User: My target is an ArsR family transcriptional regulator from bacteria: MILDGIFGNVTASRVLLHIFHYNEIHSSAIAKDYDVAVTPIRLQLERFEKVGILVAKQIGRSRVFSFNHKSPFVKPIKEILSIFYNSLSIEEKESIFSTRRRPREKGKPVHERT

My starting design is a 76-residue minibinder: QTLAERGLSPETIEAHELGRSLRGMLRKKIETGKNRKNETELERQIREAIEKHLPEMEKAYEEWLKEKEEREKANQ

What does the site look like?

Model: It is largely helical and hydrophobic. Binder helix 1 lies against target Ile6, Phe7, Gly8 and Val51, while helix 2 covers target Ile2, Phe73, Pro76, Ile80, Ile83 and Phe84. Salt bridges join binder Glu14 to target Arg47 and Lys50, and binder Lys52 to target Glu79. All structures and outcomes here are computed, not measured.

User: Binder Ala60 only grazes target Pro72. Is binding enhanced by Ala60→Leu?

Model: No, predicted binding is essentially unaltered. Leucine rests against target Pro72, but that contact seems to add little. The starting design remains the running best.

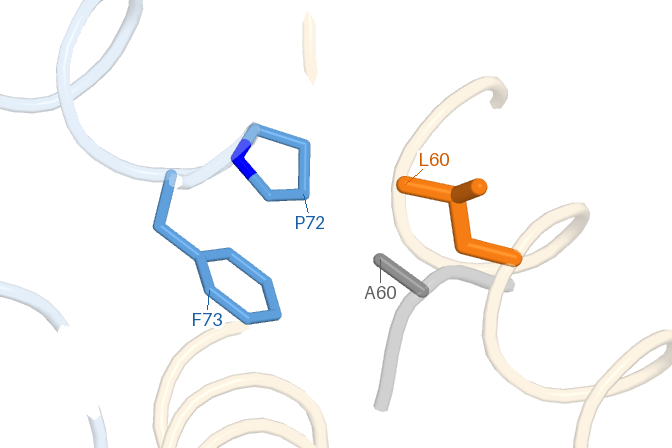
Ala60→Leu beside target Pro72 and Phe73, with the old side chain gray, the new one orange and target residues blue. Only one of the repeated predictions is pictured each time, with dashes for its possible hydrogen bonds; the text goes by what most predictions agree on, which may be fewer bonds.

User: Binder Ile46 sits against target Ile2 and Ile83, and binder Ile50 against target Ile80. Is binding lost with Ile46→Ser + Ile50→Phe?

Model: Yes, predicted binding declines. No reliable pose emerges, so contacts cannot explain it. Serine may give up hydrophobic packing, or phenylalanine may crowd the interface.

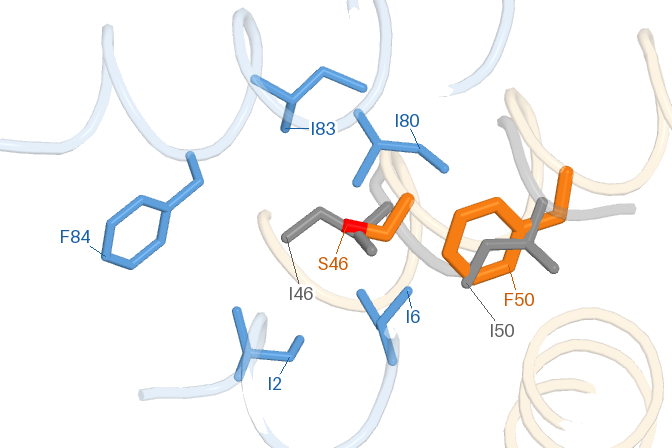
Ile46→Ser + Ile50→Phe with target Ile2, Ile80 and Ile83.

User: Binder Leu22 leans on target Phe7. Is it true, as my colleague thinks, that Leu22→Tyr binds more poorly than the running best?

Model: No, modelled binding is comparable. Tyrosine only skims target Phe7, suggesting some tolerance for looser packing here. Leucine stays.

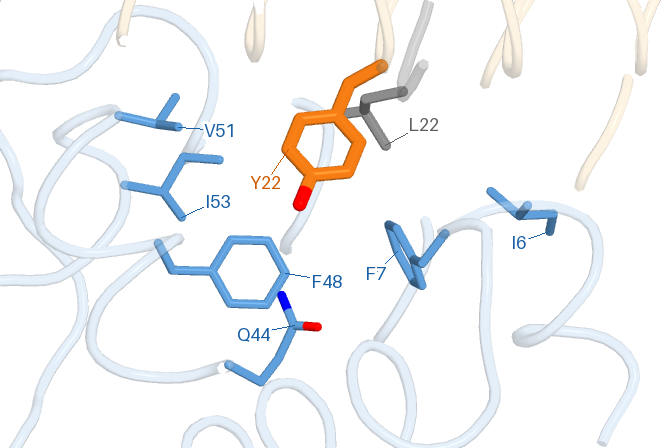
Leu22→Tyr with target Phe7, Phe48 and Val51.

User: Binder Lys29 brushes target Ile2 and Ile6, while binder Ile46 meets target Ile2 and Ile83. Comment on whether Lys29→Val + Ile46→Trp favours or disfavours binding.

Model: It is predicted to do neither, and is not kept. Valine hardly reaches target Ile6. Tryptophan spreads over target Ile2, Leu3, Ile6, Ile80, Ile83 and Phe84 and hydrogen-bonds to the Ile80 backbone, while binder Leu42 loses target Ser87. Gains and losses may cancel.

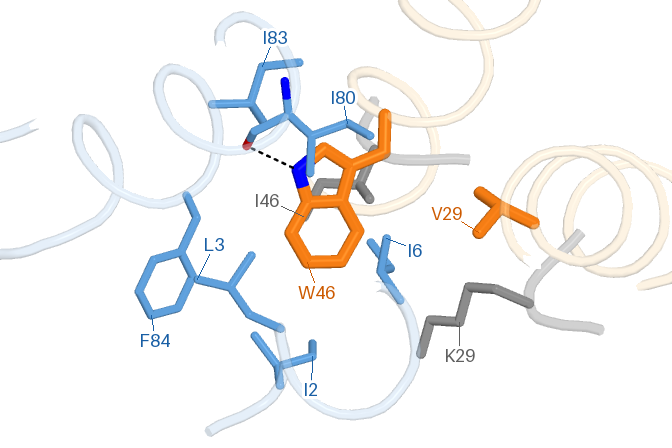
Lys29→Val + Ile46→Trp with target Ile2, Leu3, Ile6, Ile80, Ile83 and Phe84.

User: Binder Leu18 contacts target Val51, and binder Lys52 pairs with target Glu79. Does Leu18→Val + Lys52→Arg bind more tightly than the running best?

Model: No, it is expected to bind about as tightly. Both interactions persist, probably because each mutation preserves the side chain's character. Neither is kept.

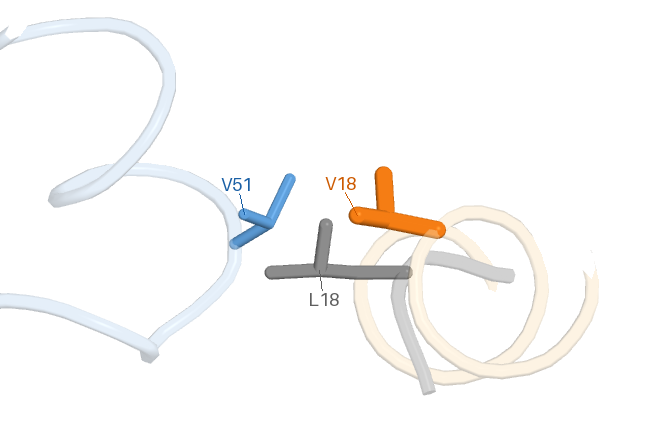
Leu18→Val beside target Val51, with the old binder laid onto the new pose.

User: Binder Leu26 lightly touches target Ile6. Is binding enhanced by Leu26→Ile?

Model: No, computed binding is essentially unchanged. Isoleucine, similarly sized and hydrophobic, keeps that light touch, and binder Ala15 settles against target Val51. The starting design still leads.

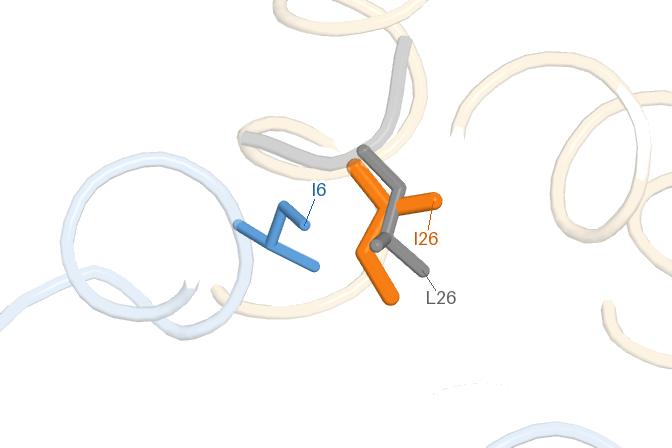
Leu26→Ile beside target Ile6.

User: Binder Met25 lies on target Ile6 and Gly8, and binder Lys29 has only glancing contact with target Ile2 and Ile6. Is binding lost with Met25→His + Lys29→Phe?

Model: No, a large gain is predicted, making this the running best. Histidine retains target Gly8, while phenylalanine packs against target Ile2 and Ile6. An aromatic ring plausibly suits those isoleucines better than a charged lysine, though the two mutations' contributions cannot be separated.

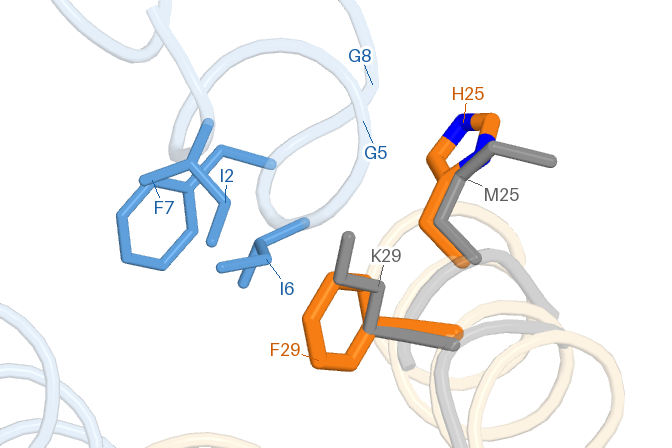
Met25→His + Lys29→Phe with target Ile2, Ile6 and Gly8.

User: Binder Ala15 grazes target Lys50 and Val51, and binder Ala49 rests on target Glu79. Is my colleague right that Ala15→Ser + Ala49→Met binds more poorly than the running best?

Model: Yes, according to the prediction, so it is dropped. Serine hydrogen-bonds to the backbone of target Lys50, methionine adds target Ile83, and binder Trp64 reaches target Val51. However, binder Lys52 loses its salt bridge, perhaps because methionine crowds target Glu79.

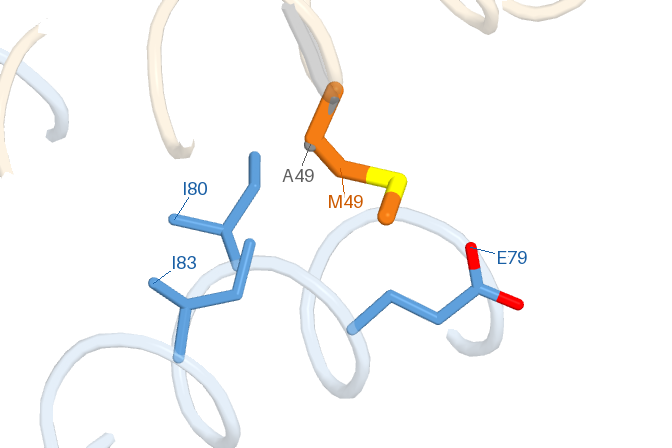
Ala49→Met with target Glu79, Ile80 and Ile83.

User: Binder Gly19 scarcely meets target Val51, and binder Arg23 just brushes target Phe73. Comment on whether Gly19→Ala + Arg23→Leu favours or disfavours binding.

Model: It favours predicted binding and becomes the running best. Both new residues, along with binder Leu22, now pack around target Phe73. The pair probably gives that ring a more hydrophobic setting, and alanine may also steady the helix.

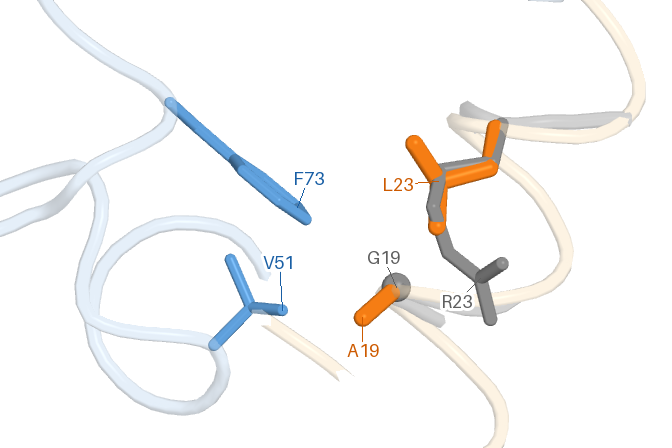
Gly19→Ala + Arg23→Leu with target Val51 and Phe73.

User: Binder His25 now lies against target Phe7 and Gly8. Does His25→Pro bind more tightly than the running best?

Model: No, less tightly in the prediction, so histidine stays. Proline keeps both contacts, but binder Leu23 loses target Phe73. Lacking a backbone amide hydrogen, proline may distort helix 1.

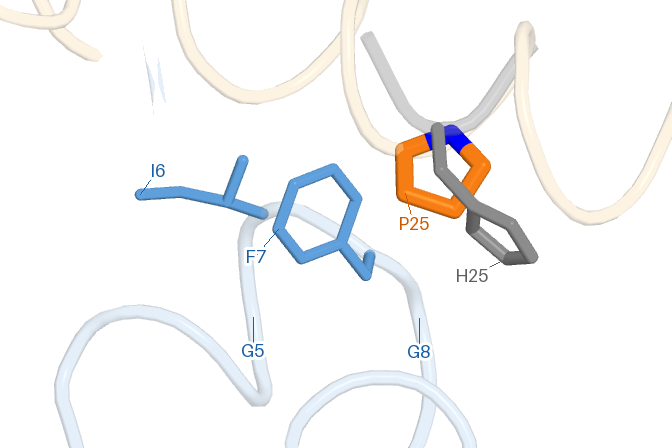
His25→Pro with target Phe7 and Gly8.

User: Binder Leu26 sits just within reach of target Ile6 and Ile80. Is binding enhanced by Leu26→Lys?

Model: No, predicted binding is greatly diminished, and leucine stays. Lysine skims target Ile6, Phe7 and Ile80. Binder Leu22 and Leu23 lose target Phe73, and binder Gln45 loses target Ile83. A charge in these hydrophobic surroundings likely unsettles the wider interface, whereas isoleucine is tolerated.

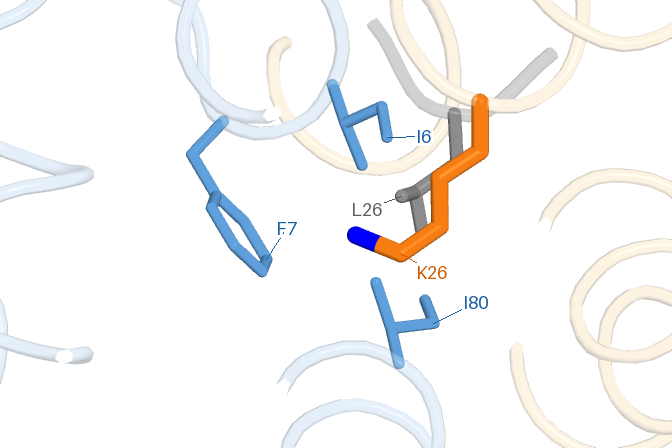
Leu26→Lys with target Ile6, Phe7 and Ile80.

User: Binder Ala15 lightly contacts target Lys50 and Val51, while binder Gly24 has no consistent target partner. Is binding lost with Ala15→Glu + Gly24→Ser?

Model: No, modelled binding is preserved. Glutamate makes the same faint contacts and serine finds no lasting partner, so both positions appear peripheral. The running best is unchanged.

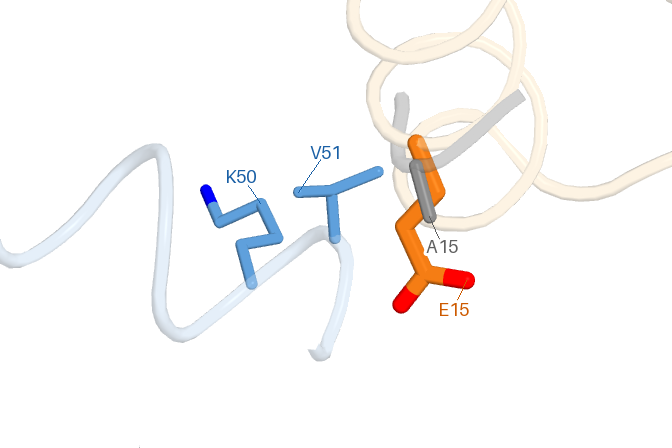
Ala15→Glu with target Lys50 and Val51.

User: Binder Leu42 covers target Ile83, Phe84 and Ser87, and binder Ala49 meets target Glu79. My colleague expects Leu42→Tyr + Ala49→Met to bind more poorly than the running best. Is that true?

Model: Yes, predicted binding is far weaker, and the variant is dropped. Tyrosine adds target Ile2 and methionine adds target Ile83, but binder Lys52 again loses its salt bridge. The extra bulk may fit badly, though neither mutation can be blamed alone.

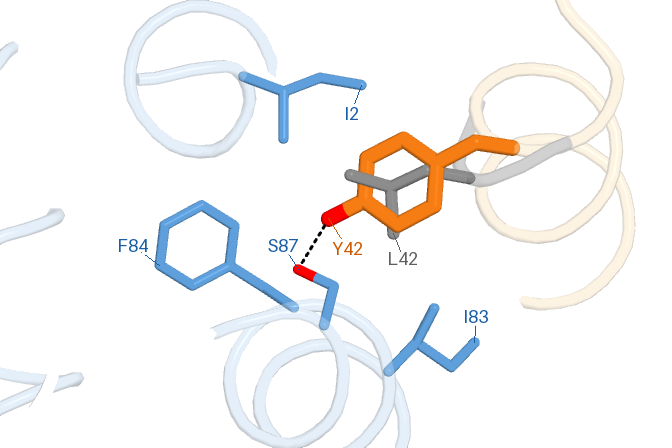
Leu42→Tyr with target Ile2, Ile83, Phe84 and Ser87.

User: Binder His53 rests on target Pro76 and hydrogen-bonds to target Glu79. Comment on whether His53→Asn favours or disfavours binding.

Model: It does neither in the prediction, so histidine stays. Asparagine preserves both interactions, presumably because its amide can replace the ring as a hydrogen-bond donor.

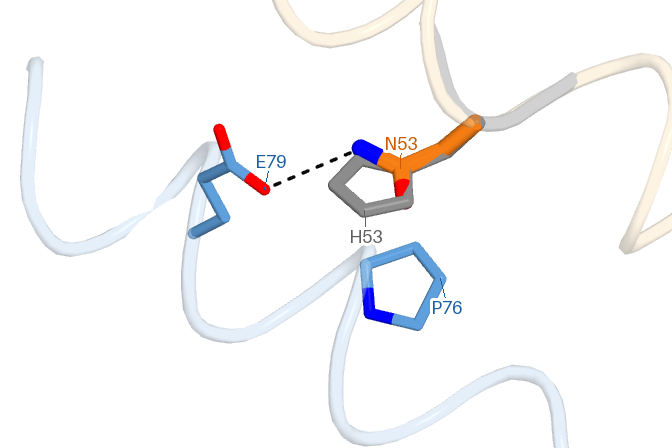
His53→Asn with target Pro76 and Glu79.

User: Binder His25 contacts target Phe7 and Gly8, and binder Ala49 abuts target Glu79. Does His25→Met + Ala49→Asn bind more tightly than the running best?

Model: No, it is expected to bind less tightly and is set aside. Methionine keeps histidine's contacts, while asparagine hydrogen-bonds to target Glu79 and meets target Ile83. Binder His53 gains packing on target Glu79, but binder Lys52 loses its salt bridge and binder Gln45 loses target Ile83. Enlarging binder position 49 may disturb its neighbours, though removing histidine could also matter.

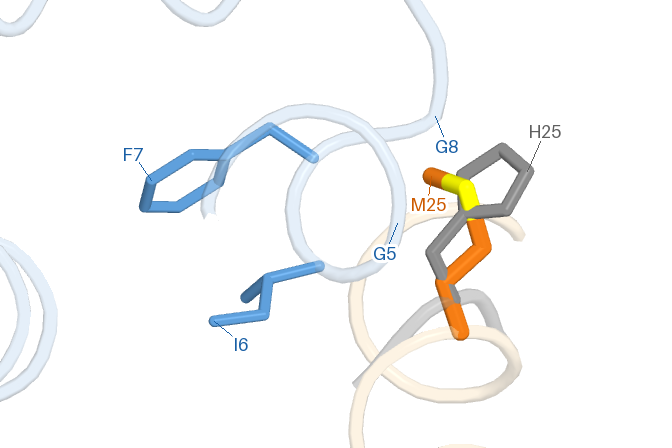
His25→Met with target Phe7 and Gly8.

User: Binder Leu18 lies against target Arg47 and Val51, and binder Lys52 bridges to target Glu79. Is binding enhanced by Leu18→Tyr + Lys52→His?

Model: No, computed binding is about the same, and neither is kept. Tyrosine adds target Phe48 and a hydrogen bond to target Gln44, while histidine has no stable target contact. Binder Leu22 trades target Phe7 and Phe73 for Phe48. The new interactions may offset those lost.

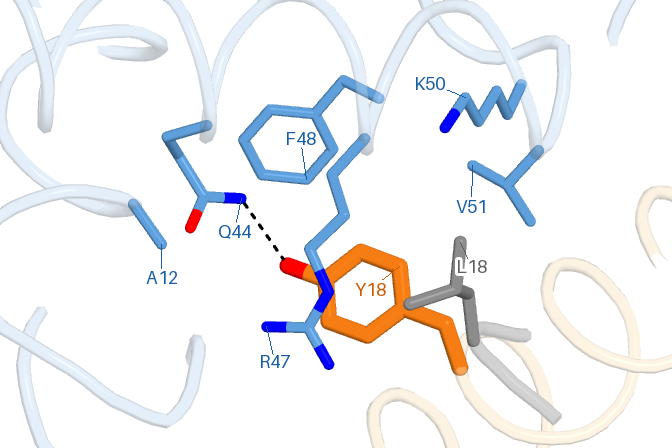
Leu18→Tyr with target Gln44, Arg47, Phe48 and Val51.

User: Binder Tyr61 leans on target Phe73. Is binding lost with Tyr61→His?

Model: No, predicted binding improves, and this becomes the running best. Histidine also sits against target Phe73, so the contacts do not explain the gain.

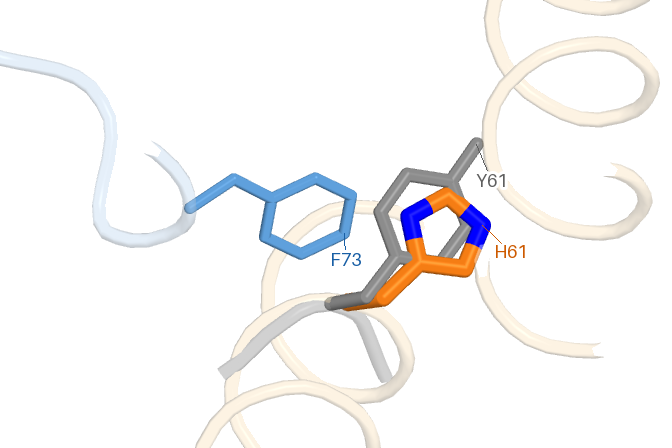
Tyr61→His beside target Phe73.

User: Which design is best overall?

Model: The one carrying Gly19→Ala + Arg23→Leu + Met25→His + Lys29→Phe + Tyr61→His. Its interface is confidently modelled, and it is predicted to bind far better than the start.

Its sequence is: QTLAERGLSPETIEAHELARSLLGHLRKFIETGKNRKNETELERQIREAIEKHLPEMEKAHEEWLKEKEEREKANQ

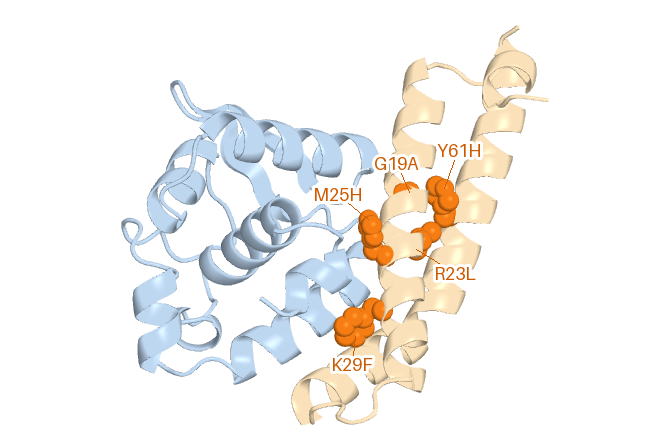
The whole final complex, with the target pale blue, the binder pale orange and side chains that differ from the start as orange spheres.

User: What does this target want from a binder?

Model: The predictions favour hydrophobic cover for two patches. Binder Phe29 covers target Ile2 and Ile6, with binder His25 alongside on target Phe7 and Gly8. Binder Ala19, Leu22, Leu23, Met57 and His61 surround target Phe73. Among the gains, only histidine over tyrosine at position 61 is isolated; the others come in pairs.

The favoured designs also keep aliphatic binder Leu42, Ile46 and Ile50 against the surface formed by target Ile2, Ile80, Ile83 and Phe84, and a hydrophobic side chain at binder position 18 against target Val51. Binder Glu14 pairs with target Lys50. Around target Glu79 they retain binder Lys52, a small Ala49 and a hydrogen-bond donor at position 53.

In the binder, the predictions disfavour proline at 25 and especially lysine at 26. They also disfavour serine at 46 with phenylalanine at 50, and every variant that enlarges Ala49, although each of those carries a second mutation. Extra contacts alone do not ensure better predicted binding.